The binder covers a helical surface of a phosphotyrosine-protein phosphatase from Micrococcaceae. One side of this surface is largely nonpolar, while the other mixes histidines, arginines and nonpolar side chains. All structures and binding outcomes here are computed by a structure prediction model rather than measured.

Target sequence: MLIVCTGNVCRSAYASRALQGQLGPLAPGRVEVGSAGSQPNQALRVPPPLVRLGAEAGVAGLADHRPAALQPFMIEVADLVLTATQEHMSFALRQVPQAVTRVFTVLELAELVRILDARDGRDWIPAGRGVRAFAAEAAHHRALARSTTQPLDIVDPFRGPEEGYAEMIRIMDPAVETIADALARAVTPAP

Starting minibinder, 68 residues: MSWEEIKELIIKFFYKYYKNNKEIIKKHLKLIESVTEEELEKIFKSGKYTVAELTLVELYYDVKEDLK

A model of the two together, with the target as the first chain:
């Protein structure tokens, strides 16, 4: 699966590493989480405040992250695409319109999972049917997340005060935790 | 398949997945009845759409995929 933002040094770099880290114990080796940027600068790195705050939040390896440019084939092969904002979602869908059934913002998908778990219990996710089947099932319910008062976009903290990186983590971590649990259910066969 | 048949499937989909959310159903049914297939495709390709329009486009492609 793929996570997308603009620069691939803050939002998508953090989210992909955080998500991969949580999936390690939950579903070892079953989900590969990559990331890319719509307009990356190859000379940039994850800002030192985010590396430090990420390590404090249990997210390793951010200092080693290198930005990658988003290409249409990455969207085509990914079973699920998560974006930092609705604008990034629109950008991905202009590249690969057929991906509309498996592209979400991070916050949108986390909200959908939370709503559906509360409404239908944990069995709405087809156990062991894979990430693409989970994405398709979640897509049937999109309007539920879009009818809430919660924001669907993650603000870009880049070149802002340290408090901006801390706020991004505070928003991102619960969403990543919700999504990691859902992905683990999707790729783990029922007993 | 005709646009009217596709709309019928889209309408059934909203009642299936949103049956306890009458305002969501009402909003999206009003929208789908106000557009042609060509207008919906044009809205999507423009990259400038409301949240409700994007939701309908996403469902339109989902319905078309299920018909294959």
């Amino acid at each position: 699966m793929l996570i997308v933002c603009t620069g691939n040094v803050c939002r998508s770099a953090y989210a992909s590493r955080a998500l991969q880290g949580q999936l390690g114990p939950l579903a070892p080796g079953r989900v590969e989480v990559g990331s890319a940027g719509s307009q990356p600068n190859q000379a940039l790195r994850v800002p030192p405040p985010l590396v430090r705050l990420g390590a404090e939040a249990g997210v390793a390896g951010l200092a080693d992250h290198r930005p990658a440019a988003l290409q249409p084939f990455m969207i085509e092969v990914a079973d699920l695409v998560l974006t930092a904002t609705q604008e990034h979602m629109s950008f991905a869908l202009r590249q690969v319109p057929q991906a509309v059934t498996r592209v979400f913002t991070v916050l949108e998908l986390a909200e959908l999972v939370r709503i559906l778990d509360a409404r239908d219990g944990r069995d709405w996710i087809p156990a062991g049917r894979g990430v693409r089947a989970f994405a398709a099932e979640a897509a049937h319910h999109r309007a539920l997340a879009r009818s809430t008062t919660q924001p669907l976009d993650i603000v870009d903290p880049f070149r802002g005060p340290e408090e901006g990186y801390a706020e991004m983590i505070r928003i991102m971590d619960p969403a990543v935790e919700t999504i990691a649990d859902a992905l683990a259910r999707a790729v783990t066969p029922a007993p | 398949m005709s646009w009217e048949e596709i709309k019928e499937l889209i309408i059934k989909f909203f009642y299936k997945y949103y049956k306890n959310n009458k305002e969501i159903i009402k909003k999206h049914l009003k929208l789908i009845e106000s557009v042609t297939e060509e207008e919906l495709e044009k809205i999507f390709k423009s990259g400038k759409y409301t949240v409700a329009e994007l939701t309908l486009v996403e469902l339109y492609y989902d319905v078309k995929e299920d018909l294959k």

Each mutant is built on and compared with the reference, the best design so far. Edits always refer to the binder.

## Mutant 1: D62S

Say we engineer D62S into the binder. Gain, loss, or no real change in predicted binding?

Prediction: Gain. In helix 4, D62 hydrogen-bonds to target H140, whereas serine only grazes target T101 and H140. Nearby, binder Y61 gains contact with target Q98. A small, neutral side chain may let the helix settle better. D62S is carried forward.

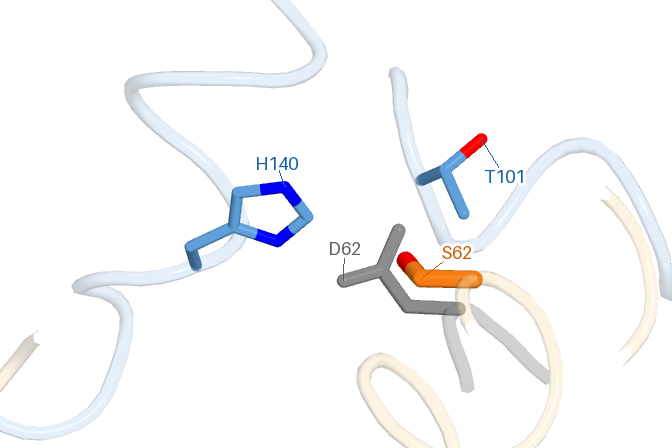
D62S beside target T101 and H140, with the old side chain gray, the new one orange and target residues blue. Dashes in these pictures mark polar contacts in a single prediction; only those that persist from model to model count as bonds in the text.

## Mutant 2: N21G

If you try N21G, what outcome for modelled binding would you anticipate?

Prediction: A large decline. Loop residue N21 only brushes target L144, yet the mutant cannot be placed reliably on the target. So slight a contact does not explain this, though glycine may loosen the loop.

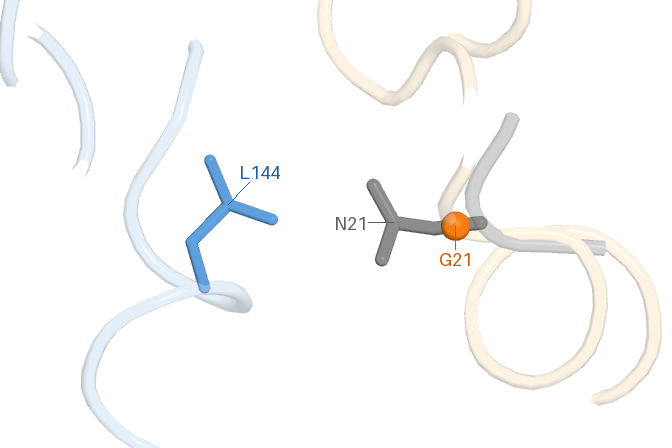
N21G beside target L144.

## Mutant 3: N21E+E58T

What does N21E+E58T do to the computed strength of the complex?

Prediction: Strengthens it greatly. E21 rests against target L144. In helix 4, T58 keeps glutamate's contacts with target T101 and A139, leaves V100, and hydrogen-bonds to R142 instead of H140. Binder Y17 and S62 now bond to that histidine, perhaps because the shorter threonine makes room. Neither edit can be credited alone, and both join the reference.

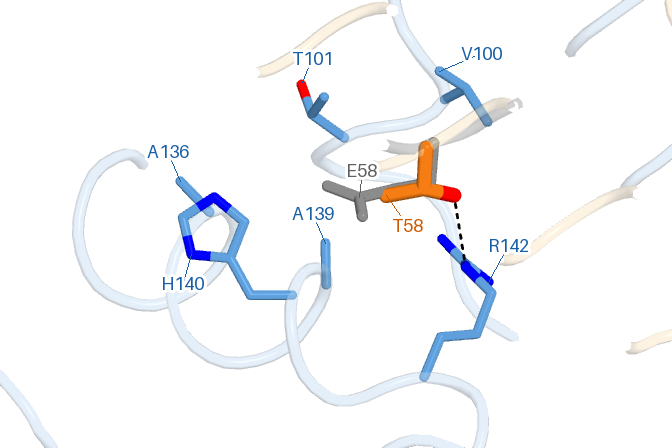
E58T among target V100, T101, A136, A139, H140 and R142.

## Mutant 4: T58V

Characterise the expected binding outcome of T58V.

Prediction: Impaired binding. Valine resembles threonine in shape and lies against target V100, A139 and H140, but has no hydroxyl to bond with R142. That polar group appears useful here, and T58 stays.

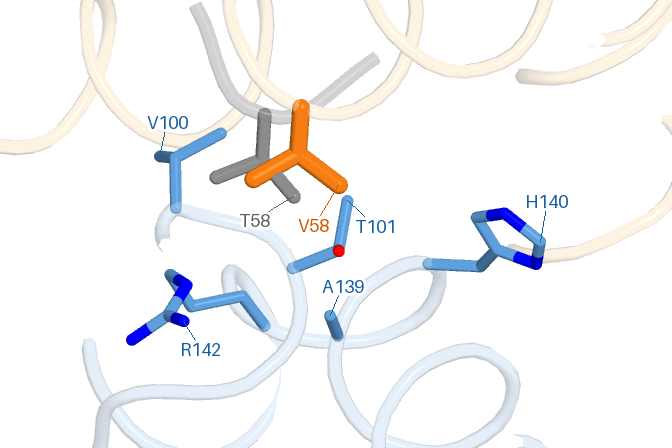
T58V among target V100, T101, A139, H140 and R142.

## Mutant 5: Y17H+I24W

Say we introduce Y17H+I24W. Gain, loss, or no real change in predicted binding?

Prediction: A large loss. In the reference, Y17 in helix 1 packs against target H140 and H141 and hydrogen-bonds to both and to R119, partly through its backbone. I24 in helix 2 skims target A143, L144 and S147. The mutant has no trustworthy bound arrangement, so either the smaller ring at 17 or the bulk at 24 could be responsible.

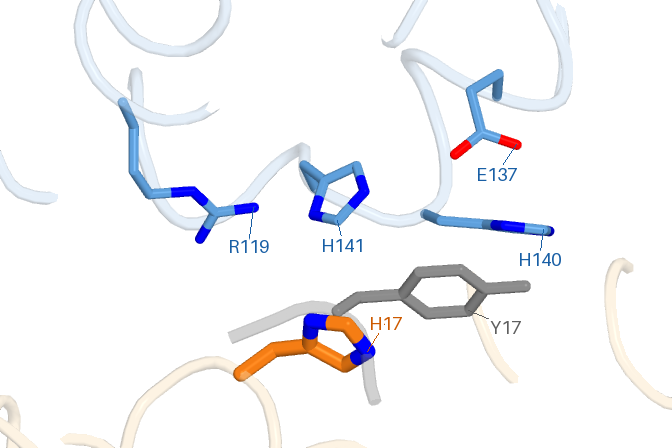
Y17H with target R119, E137, H140 and H141.

## Mutant 6: F44L

If you try F44L, what would you anticipate for modelled binding?

Prediction: An improvement. F44 in helix 3 covers target L93, P97 and V100, while leucine makes no lasting contact. Elsewhere, binder E21 gains a salt bridge to target R119, and binder I24 settles onto target A143 and L144. Removing the ring may let that side of the interface close. F44L is kept.

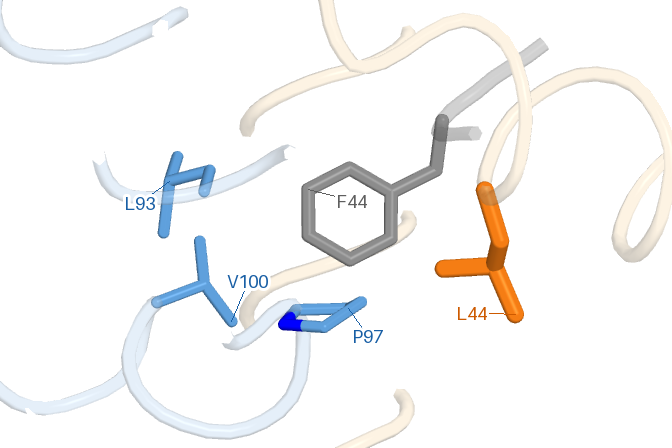
F44L with target L93, P97 and V100.

## Mutant 7: V57M+Y61H

What does V57M+Y61H do to the predicted strength of the complex?

Prediction: Weakens it greatly. Both positions lie in helix 4. V57 sits against target V100, which methionine hardly touches. H61 keeps tyrosine's contacts with target Q98 and V100 but loses P97. A poorer fit to this patch is a plausible cause, though the edits are not separated and the salt bridge to target R119 also disappears.

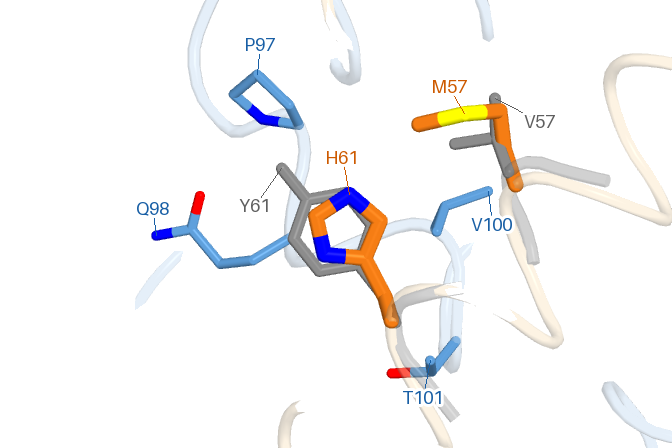
Y61H and V57M with target P97, Q98, V100 and T101.

## Mutant 8: F13I+I24W

Characterise the computed binding outcome of F13I+I24W.

Prediction: Severely impaired binding. Position 13 in helix 1 only grazes target H140 with either side chain. Tryptophan at 24 keeps target A143 but trades L144 for S147. Both mutants containing I24W fare badly, which suggests the ring is too bulky, although it is never tested alone.

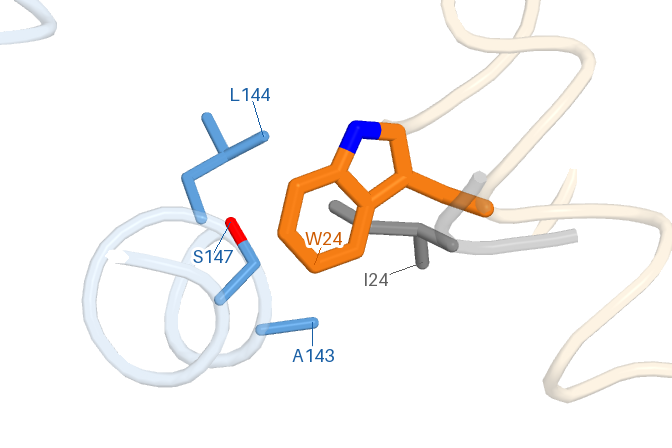
I24W with target A143, L144 and S147.

## Mutant 9: Y18I+G47K

Say we build in Y18I+G47K. Gain, loss, or no real change in expected binding?

Prediction: Loss. Y18 in helix 1 hydrogen-bonds to the target backbone at H140, R142 and A143. Isoleucine still touches target A143 and L144 but cannot make those bonds. Loop residue K47 adds a salt bridge to target E87, and the binder shifts position. The new charge pair apparently fails to make up for what is lost.

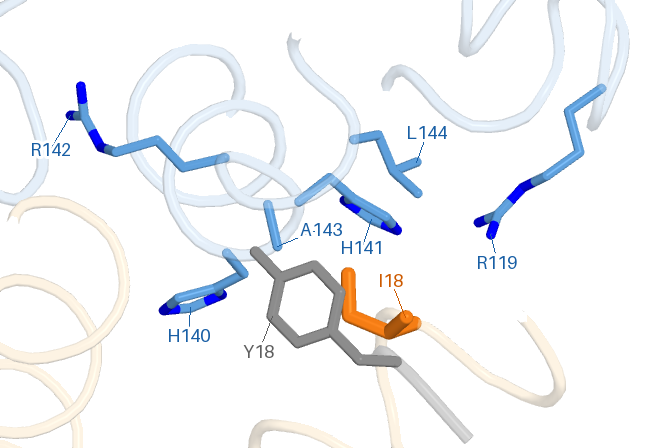
Y18I with target R119, H140, H141, R142, A143 and L144.

## Mutant 10: E21W+K48S

If you try E21W+K48S, how would you expect modelled binding to respond?

Prediction: A decline. Tryptophan preserves the contact with target L144 but has no charge to pair with R119. Loop position 48 makes only glancing contacts before and after, so the missing salt bridge is the likelier cause.

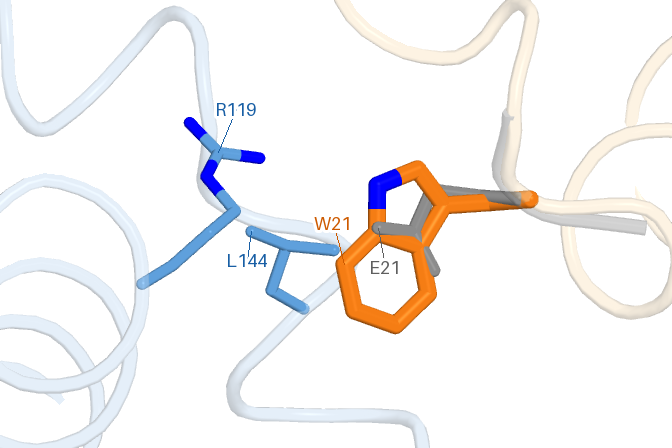
E21W with target R119 and L144.

## Mutant 11: V51D+L59F

What does V51D+L59F do to the computed strength of the complex?

Prediction: Strengthens it. In helix 4, D51 retains valine's packing against target R146 and adds a salt bridge to it. F59 reaches target H140, where leucine has no stable contact. Binder Y17 also gains a hydrogen bond to target E137, while binder T58 loses its bond to target R142. Either edit may contribute, and both enter the reference.

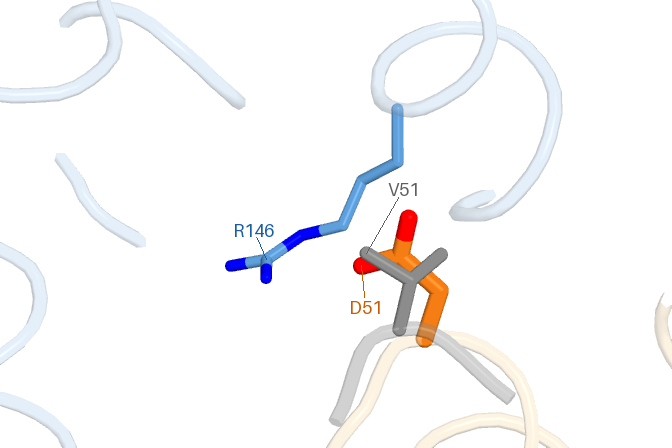
V51D beside target R146.

## Mutant 12: Y17Q+F59K

Characterise the predicted binding outcome of Y17Q+F59K.

Prediction: Severely impaired binding. Two aromatic rings leave target H140. Q17 and K59 both hydrogen-bond to that residue, but position 17 loses target E137, and binder Y18 loses bonds to the target backbone. Flexible polar chains seem a poor substitute for ring packing here.

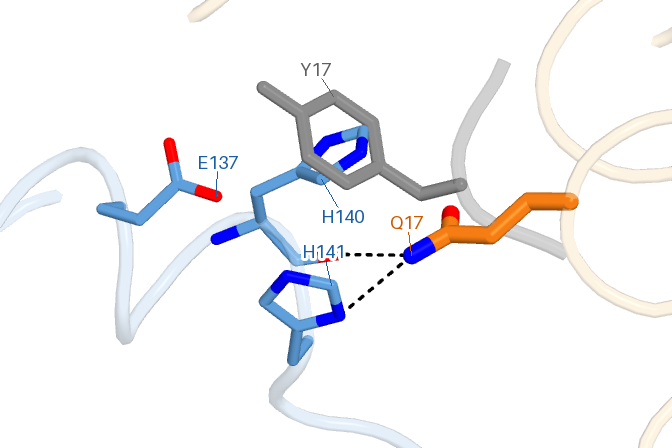
Y17Q with target E137, H140 and H141.

## Mutant 13: Y17T+I24Y

Say we make Y17T+I24Y. Gain, loss, or no real change in modelled binding?

Prediction: A large loss. T17 still touches target H140 and H141 but lacks tyrosine's hydrogen bonds to E137 and H140. Y24 keeps isoleucine's contacts and adds a bond to target S147. The contacts point to position 17, though a ring at 24 may also carry a cost.

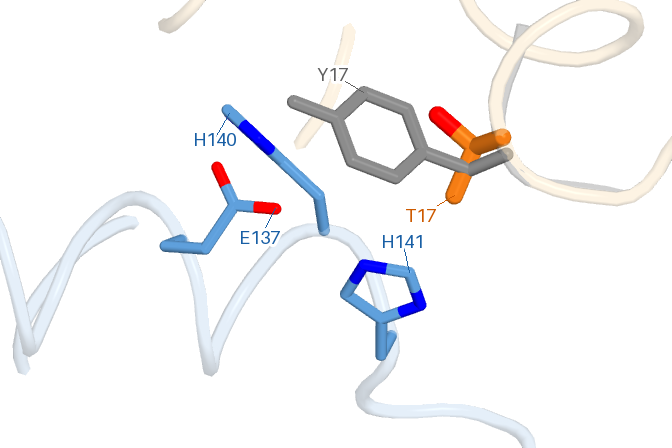
Y17T with target E137, H140 and H141.

## Mutant 14: Y17E

If you try Y17E, what outcome for computed binding would you anticipate?

Prediction: A decline. Glutamate touches target H140 and bonds to H141, but puts a negative charge near E137, where tyrosine offers a hydrogen bond. This single edit supports the value of Y17, with repulsion and the missing ring both likely factors.

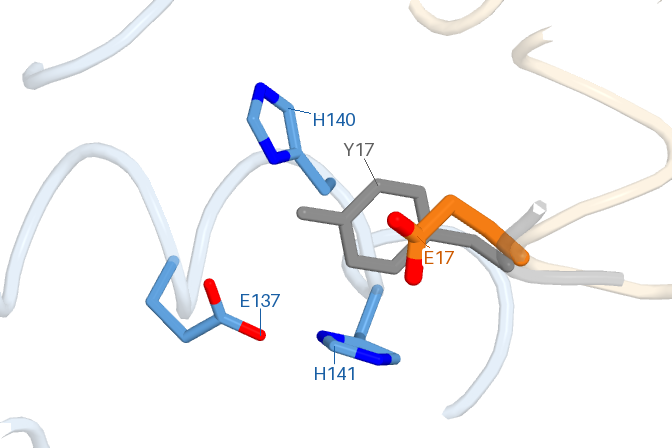
Y17E with target E137, H140 and H141.

## Mutant 15: F59A

What does F59A do to the predicted strength of the complex?

Prediction: Weakens it. Alanine falls short of target H140. Binder Y18 also stops packing against that histidine, and binder Y17 loses target E137. Binder T58 and E65 recover hydrogen bonds, evidently too little to compensate. The F59 ring probably helps position both tyrosines.

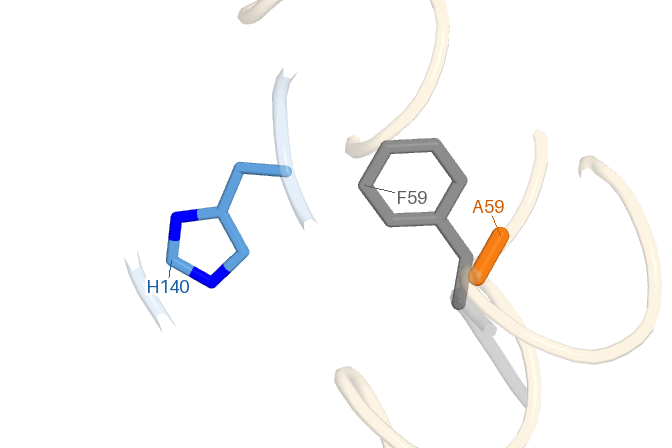
F59A beside target H140.

## What this target wants

The best design is mutant 11, which carries N21E+F44L+V51D+E58T+L59F+D62S and is predicted to bind far better than the start.

Final sequence: MSWEEIKELIIKFFYKYYKNEKEIIKKHLKLIESVTEEELEKILKSGKYTDAELTLVTFYYSVKEDLK

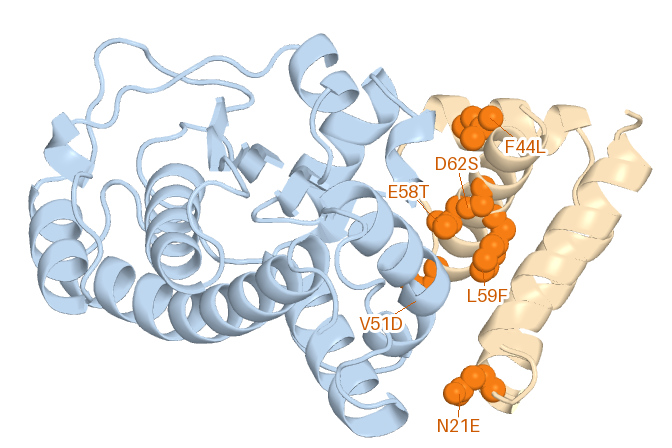
The final complex, with the target pale blue, the binder pale orange and side chains that differ from the start as orange spheres.

The predictions favor aromatic side chains around target H140: binder Y17, which also bonds to target E137, binder Y18, which bonds to the target backbone, and binder F59. They favor acidic residues at binder positions 21 and 51, facing target R119 and R146, and small hydroxyl-bearing residues at 58 and 62. Binder I24, V57 and Y61 supply further packing, and leucine is preferred to phenylalanine at 44.

They disfavor removing the rings at 17 or 59, placing a negative charge beside target E137, and putting glycine at 21 or valine at 58. On the evidence of paired edits only, they also disfavor large rings at 21 or 24 and the replacements tried for Y18, V57 and Y61.